Engineer: The target is a DUF1349 domain-containing protein from Streptomyces, possibly a single domain of it.

Target sequence: MDNVKFSQSFPWTPFPADAEEYPVALDSLANRKFITTEVNRPEPGTGLLRARSQTHAGWETLVLDYDKATQSWSLRSAANGKYVAVEKNFTGASQYALRARSDEVAGWERFHLWVNLYDHRLAFQSQLNDRFVTMEKNYTGTSEFMLRARSTDVNGSWETFSIYDLLDDQ

Starting minibinder, 72 residues: MAIFNWGGFEKVPSTRFLKREKKYLEGLLKYVRELKKEGKAFENADEFEKVIEENLSWVSKNLEKKERKKKQ

The two are predicted to dock like this:
Amino acid sequence: MDNVKFSQSFPWTPFPADAEEYPVALDSLANRKFITTEVNRPEPGTGLLRARSQTHAGWETLVLDYDKATQSWSLRSAANGKYVAVEKNFTGASQYALRARSDEVAGWERFHLWVNLYDHRLAFQSQLNDRFVTMEKNYTGTSEFMLRARSTDVNGSWETFSIYDLLDDQ
Amino acid sequence: MAIFNWGGFEKVPSTRFLKREKKYLEGLLKYVRELKKEGKAFENADEFEKVIEENLSWVSKNLEKKERKKKQ
Repeated sequence: MDNVKFSQSFPWTPFPADAEEYPVALDSLANRKFITTEVNRPEPGTGLLRARSQTHAGWETLVLDYDKATQSWSLRSAANGKYVAVEKNFTGASQYALRARSDEVAGWERFHLWVNLYDHRLAFQSQLNDRFVTMEKNYTGTSEFMLRARSTDVNGSWETFSIYDLLDDQ
Repeated sequence: MAIFNWGGFEKVPSTRFLKREKKYLEGLLKYVRELKKEGKAFENADEFEKVIEENLSWVSKNLEKKERKKKQ
């Protein structure tokens, strides 16, 4: 939605950017758990993002960065230093899974970030497929609460996140 | 009055974030007001303006509070 006028997306607005990286922790509004980068999963699941932690630390820290040239946000996990990619080539229930596994930002690692003016909840939209990131609340087992860029719209709590600013207040 | 929720945490965002948000919201408010002044406002422009003003009030109040703490 690169050319959507701000007034046409009310109450959603682009997340404000500056030239500096922005460290955050994010929790899912569906289950109120922090997004964790699961660095200890075996491949092809290494770095999978799941909303599973009650607290935030290094594994739950994501560094947001805006690139003016591509008009896109990237998310780099502090857990492994890797950029979050949308897994276009995964199939079935794992299609479009979010994994922190990329050394650089390209088409699979670019997002629009949206903030809601009423309550400041956050939504992520992949530039790869224009789909919103959803927390899969009904998945079970080791895939429970995994994130996927699969929704055509922000339908509710499954597609929205709360943001915790991790900058030191100087 | 709208409830202002910054990520479900009790912590007010950083000064850097609040300053960036203030600048963004000020530009947005100016834009909406110019549309209304020129008779070009979209359907919900009054509500939009009010919501922006509430956000700005919250951001400005917290920036002032943080500035007072720095001087103490």

How does it sit?

Analyst: All structures and binding effects here come from computer models, not measurements. The binder has an opening loop and two helices. The loop lies against target His120 and Ile163 through Leu167. The first helix reaches target Pro16, Tyr22 and the acidic Asp18; the second covers target Phe10, Leu117 and Tyr118 and reaches Asp169.

Engineer: What does F4L/F48Y do to the binder?

Analyst: It is predicted to leave the complex about as stable, so the start remains the baseline. In the loop, Leu4 touches target His120 as phenylalanine did. On the second helix, Tyr48 extends beyond target Phe10 to Phe6, Thr13 and Leu117, without a net benefit.

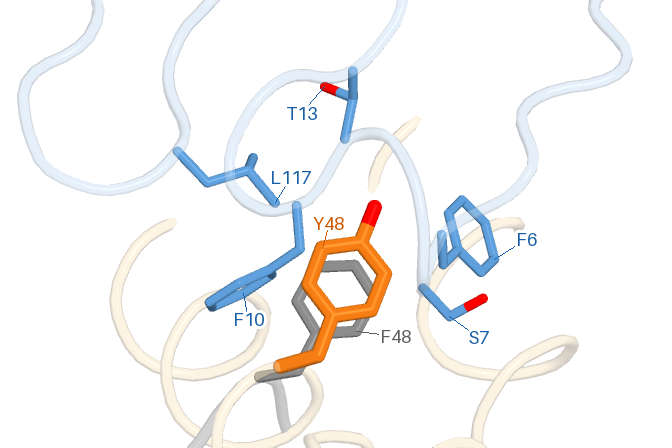
F48Y near target Phe6, Phe10, Thr13 and Leu117, with the old side chain gray, the new orange and the target blue. Here and below, any dashes link polar atoms that lie close in one sampled model; the text follows the consensus of the predictions, so the two can differ.

Engineer: And G7S/F48G?

Analyst: That is predicted to destabilize the complex, and no reliable pose emerges. Binder Gly7 only grazed target Ser162 and Ile163. Losing the Phe48 ring against target Phe10 and putting flexible glycine in a helix is a plausible cause, though unproven.

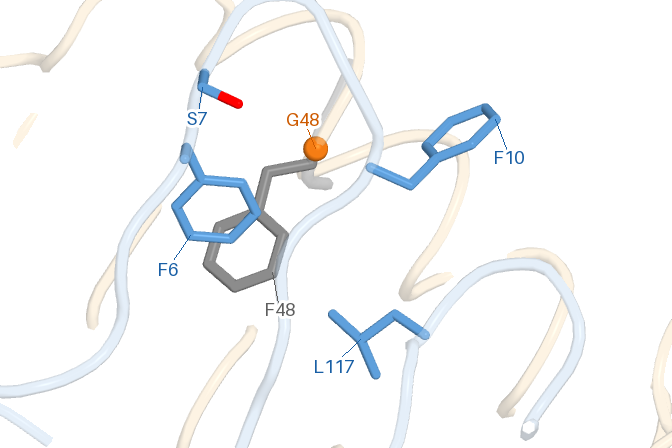
F48G beside target Phe6, Ser7, Phe10 and Leu117.

Engineer: What about R20A/Y31E, on the first helix?

Analyst: The pair is predicted to stabilize the complex and becomes the baseline. Ala20 gives up arginine's salt bridge to target Asp18 and backbone hydrogen bond to target Pro16, while position 31 has no steady contact either way. Binder Phe17 and Glu21 now meet Pro16, so the smaller side chain may let the helix settle closer.

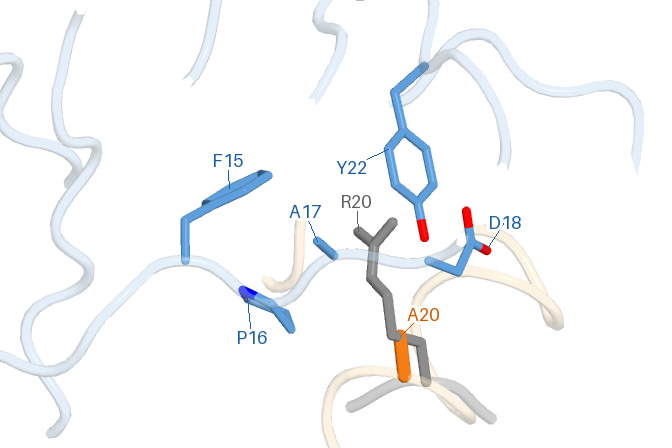
R20A beside target Pro16, Ala17 and Asp18.

Engineer: How does W6Y/G8S fare in the loop?

Analyst: It is predicted to destabilize the complex. Binder Trp6 lay against target Asp119 and His120; tyrosine keeps only His120, adding a hydrogen bond to it. Ser8 brushes several target residues where glycine had no steady contact. Either change could be responsible.

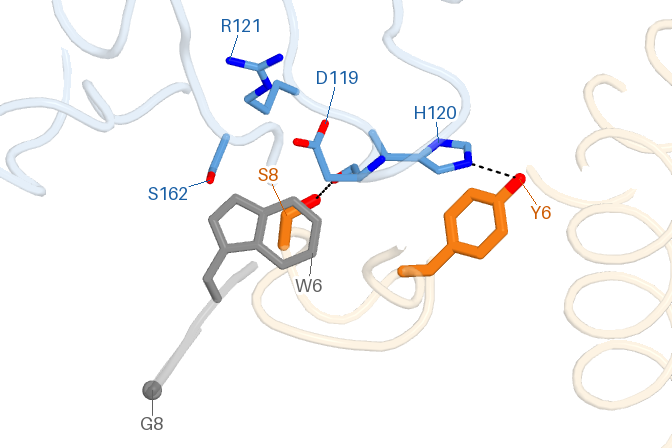
W6Y/G8S near target Asp119, His120, Arg121 and Ser162, with the old binder overlaid on the new pose.

Engineer: And N5S/F9A?

Analyst: These are predicted to destabilize the complex too. Neither loop position had a steady contact in the baseline. The pose shifts, and binder Ser5 and Lys11 gain hydrogen bonds to target Ser162 and Asp165. Those contacts don't explain the loss.

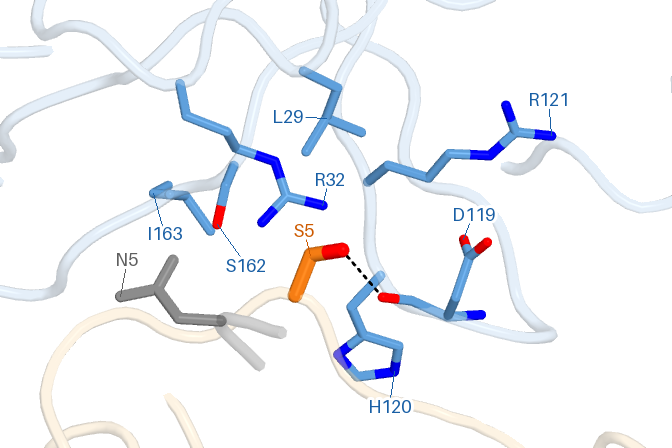
N5S near target His120, Arg121, Ser162 and Ile163.

Engineer: What happens with K11E/K70Y?

Analyst: The complex is predicted to be destabilized. Binder Lys11, in the loop, grazed target Asp165, and Lys70, near the end of the second helix, grazed Asp169 and Gln170. Glu11 has no steady contact and Tyr70 hardly any. Removing positive charge near these acids may hurt, and binder Phe48 also loses target Leu117.

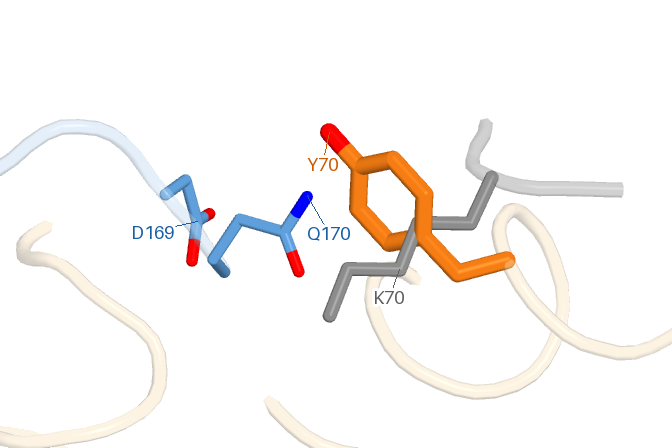
K70Y beside target Asp169 and Gln170.

Engineer: What about P13Y/R16Y?

Analyst: They are predicted to destabilize the complex. The pose moves, with binder position 13 leaving target Asp165 for His120 and Ile163. On the first helix, Tyr16 keeps a backbone hydrogen bond to target Glu20 but cannot replace arginine's salt bridges to Asp18 and Glu20, a likely cost.

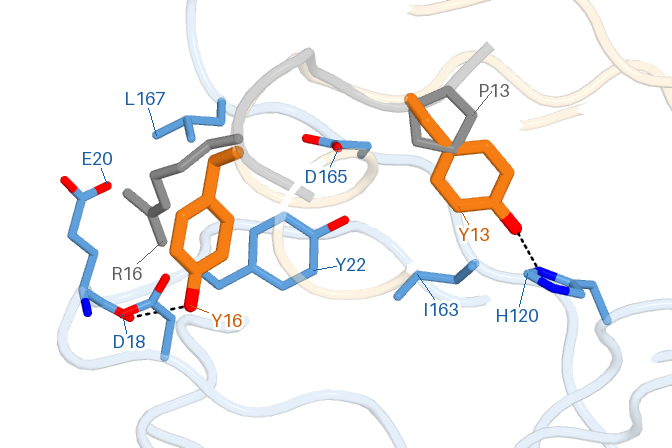
P13Y/R16Y among target Asp18, Glu20, His120, Ile163 and Asp165.

Engineer: And V51I/K66F, on the second helix?

Analyst: This pair is predicted to destabilize the complex. Ile51 adds target Phe10 to valine's contacts with Leu117 and Tyr118, but binder Phe48 loses Leu117. Phe66 still touches target Asp169 without lysine's salt bridge, probably a poor trade beside a carboxylate.

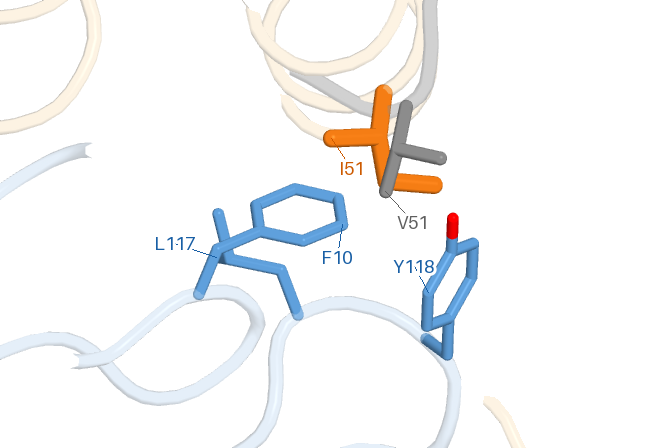
V51I beside target Phe10, Leu117 and Tyr118.

Engineer: What does S14K/Y24V do?

Analyst: It is predicted to destabilize the complex severely. Binder Ser14, just before the first helix, hydrogen-bonded to target Asp165 through both side chain and backbone. Lysine loses both bonds and lies along target Leu167 to Asp169 in a shifted pose. Val24 rests on target Pro16, which tyrosine only grazed. I suspect the lost serine.

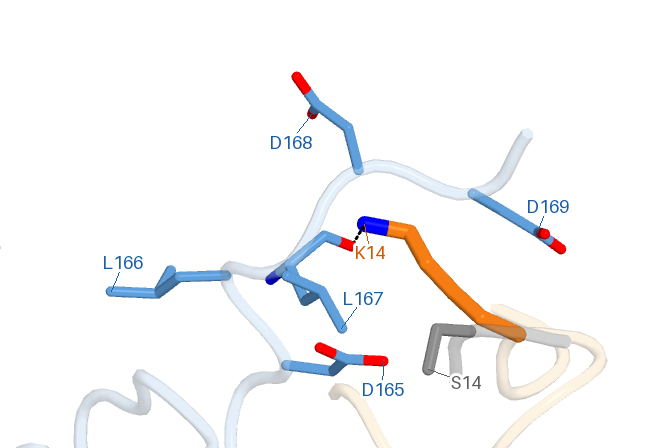
S14K beside target Asp165 through Asp169.

Engineer: And W6D/S14L?

Analyst: That is also predicted to destabilize the complex greatly, leaving no dependable pose. Aspartate replaces the binder's ring with a negative charge near target Asp119, and leucine has no hydroxyl for target Asp165. Both serine replacements fit a need for a small polar residue, though neither came alone.

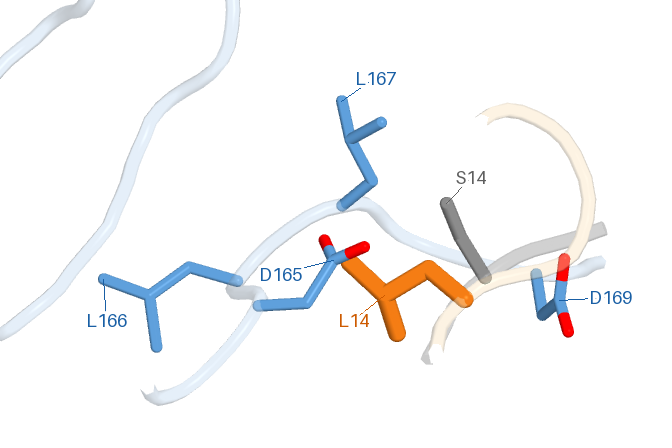
S14L near target Asp165, Leu167 and Asp169, with the variant overlaid on the earlier pose.

Engineer: How about W6Y/F17M?

Analyst: It is predicted to stabilize the complex, and both changes carry forward. Binder Tyr6 trades target Asp119 for Val115 and Leu117, and its backbone hydrogen-bonds to His120, as does that of binder Phe4. On the first helix, Met17 keeps target Phe15 and Tyr22 but releases Pro16. W6Y fared badly with G8S, so its companion seems to matter.

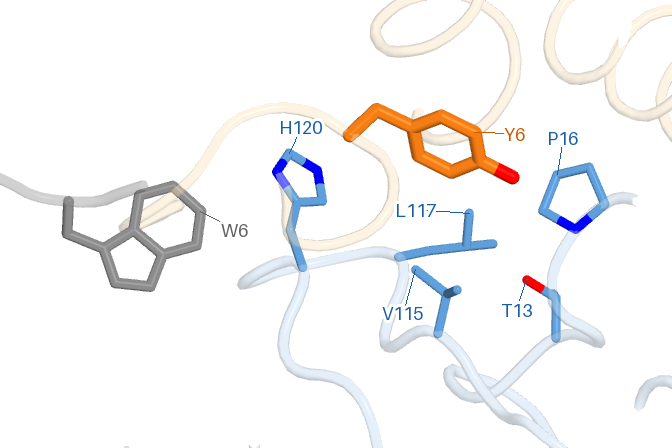
W6Y near target Val115, Leu117 and His120, with the old binder overlaid on the new pose.

Engineer: What about R16F/A20Q?

Analyst: The pair is predicted to destabilize the complex sharply, with no trustworthy pose. Phenylalanine cannot supply binder Arg16's salt bridges to target Asp18 and Glu20, or its hydrogen bonds to the nearby backbone. Gln20 adds bulk where alanine made little contact. Both rings tried at 16 suggest this acidic loop prefers arginine.

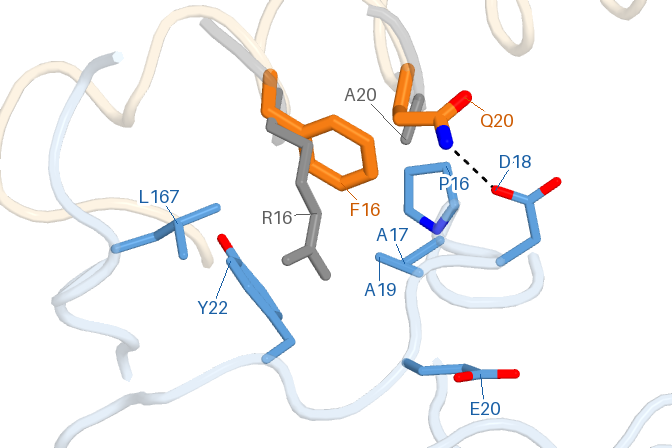
R16F/A20Q beside target Pro16, Asp18, Glu20 and Tyr22.

Engineer: And E21F/Y24T, on the first helix?

Analyst: These are predicted to stabilize the complex, giving a new baseline. Binder Glu21 touched only target Pro16; phenylalanine also reaches Leu117 and His120, plausibly suiting this largely nonpolar surface. Thr24 only skims target Thr13 and Pro16, where tyrosine packed. Binder Tyr6 loses its Leu117 contact and His120 hydrogen bond.

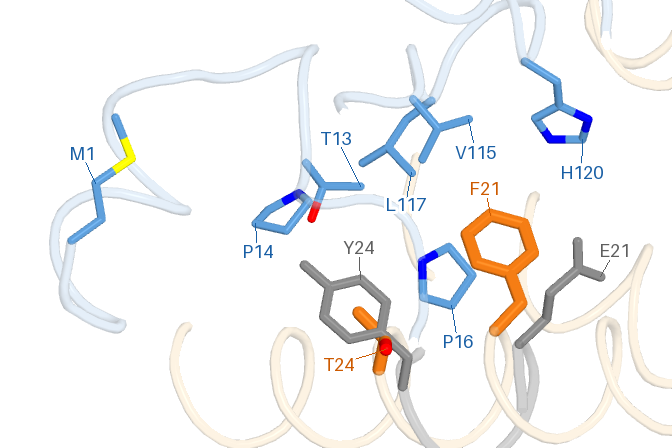
E21F/Y24T near target Thr13, Pro16, Leu117 and His120.

Engineer: What does L28N/K70R do?

Analyst: Stability is predicted to be essentially unchanged, so the baseline stays. On the first helix, Asn28 keeps leucine's contact with target Phe6 and hydrogen-bonds to Thr13, while Arg70 just reaches target Gln170. The pose shifts and the binder loop loses hydrogen bonds to target Ser162 and Ile163, perhaps cancelling any gain.

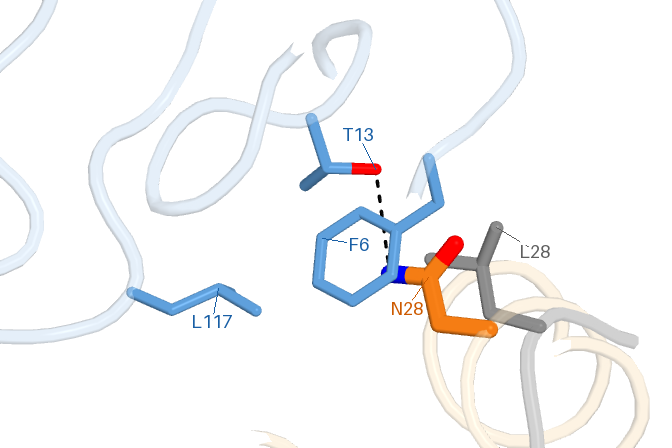
L28N beside target Phe6, Thr13 and Leu117.

Engineer: And G8S/F21I?

Analyst: That is predicted to destabilize the complex. Binder Ser8 keeps glycine's backbone pairing with target Ile163 and adds one with His120. Ile21, however, touches only target Pro16, and binder Phe9 and Trp58 lose His120. The ring's longer reach appears to matter.

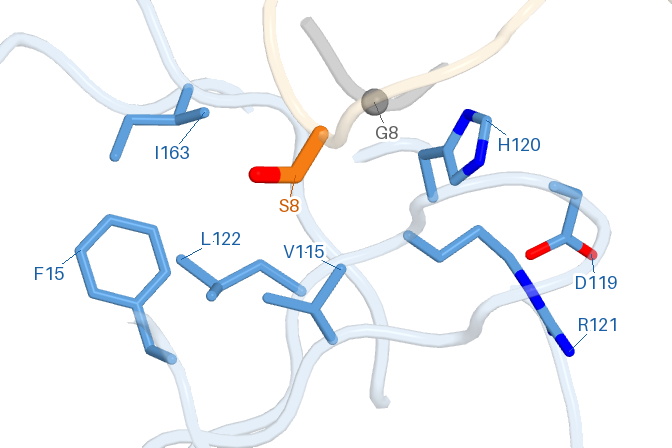
G8S near target Asp119, His120, Arg121 and Ile163.

Engineer: How does G8S/E10G compare?

Analyst: It is predicted to neither stabilize nor destabilize the complex appreciably, and is not kept. Binder Ser8 adds hydrogen bonds to target Asp119 and Ser162. Gly10 retains backbone pairing with target Ile163, shedding both glutamate's salt bridge to Arg32 and its unfavorable closeness to Asp27. So Ser8 can be tolerated.

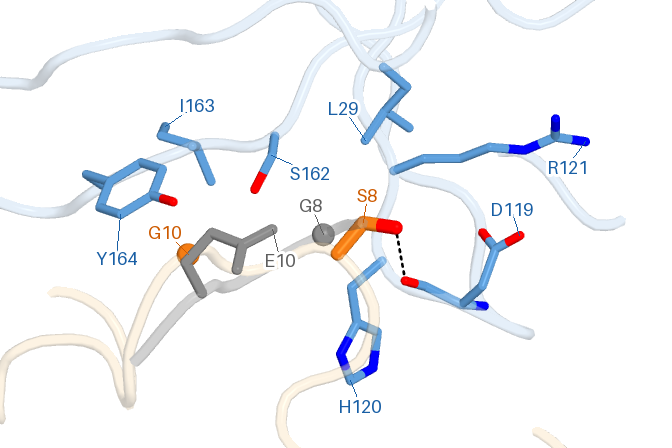
G8S/E10G near target Asp119, Ser162, Ile163 and Tyr164.

Engineer: What about E10P/T24H?

Analyst: The pair is predicted to stabilize the complex and becomes the baseline. Binder Pro10 lies against target Ser162 and Tyr164, dropping glutamate's charge interactions and hydrogen bonds, and may stiffen the loop; binder Gly8 gains backbone pairing with target Asp119. His24 hydrogen-bonds to target Thr13 and the Pro14 backbone, which threonine hardly reached. The credit cannot be divided.

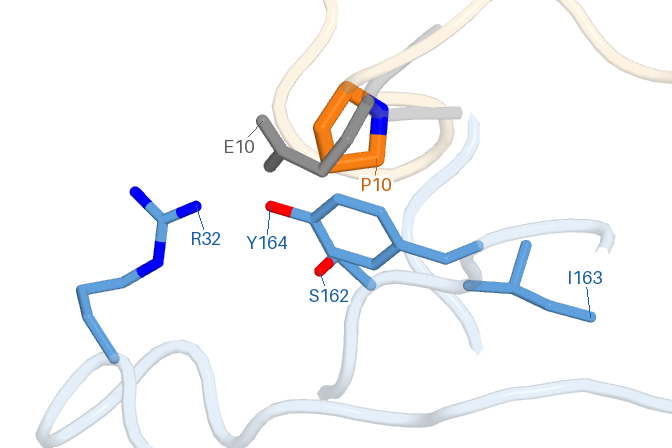
E10P beside target Arg32, Ser162, Ile163 and Tyr164.

Engineer: And E47Q/F48W, on the second helix?

Analyst: The complex is predicted to be about equally stable, so neither is kept. Gln47 stays on target Phe10 but loses glutamate's hydrogen bond to Tyr118. Trp48 preserves the packing on target Phe6, Phe10 and Leu117 and adds a hydrogen bond to the Phe6 backbone, possibly an even trade.

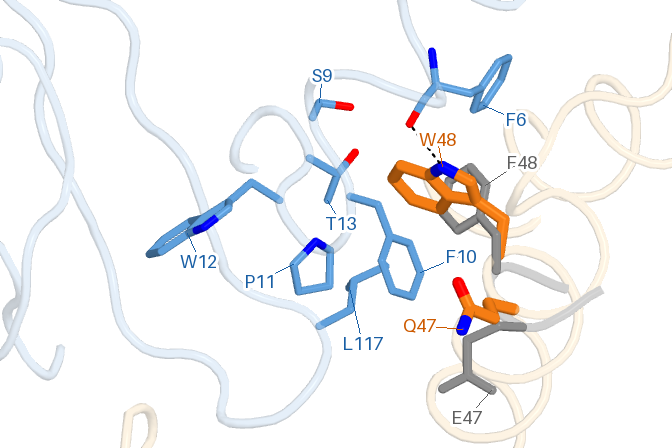
E47Q/F48W near target Phe6, Phe10 and Leu117.

Engineer: Which design is best overall?

Analyst: The one from the E10P/T24H trial, carrying W6Y/E10P/F17M/R20A/E21F/Y24H/Y31E relative to the start. It is predicted to form a far more stable complex, with a confidently modelled interface.

Final sequence: MAIFNYGGFPKVPSTRMLKAFKKHLEGLLKEVRELKKEGKAFENADEFEKVIEENLSWVSKNLEKKERKKKQ

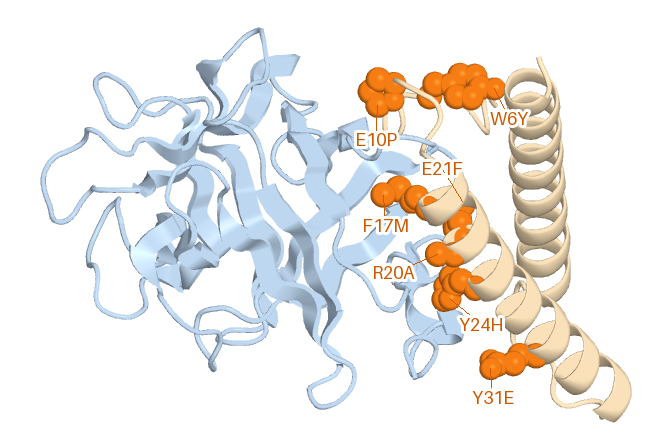
The final complex, with the target pale blue, the binder pale orange and changed side chains as orange spheres.

Engineer: What does this target want from a binder?

Analyst: The predictions favor polar anchors at its acidic residues: binder Ser14 for target Asp165, Arg16 for Asp18 and Glu20, and Thr15 and Lys66 for Asp169. On the nonpolar surfaces, they favor binder Phe21 spanning target Pro16, Leu117 and His120, Met17 against Phe15 and Tyr22, and an aromatic at 48, with Val51, over Phe10 and Leu117. The best design also has a small residue at binder position 20, His24 bonding to target Thr13 and Pro14, and a loop with Gly8 pairing with the target backbone and Pro10 against target Tyr164.

Since changes came in pairs, individual preferences are inferences. The predictions argue against bulk at binder position 14, rings at 16 or 66, aspartate at 6, isoleucine at 21 and glycine at 48. Extra contacts alone often bring no predicted gain, especially when an existing salt bridge or hydrogen bond is given up.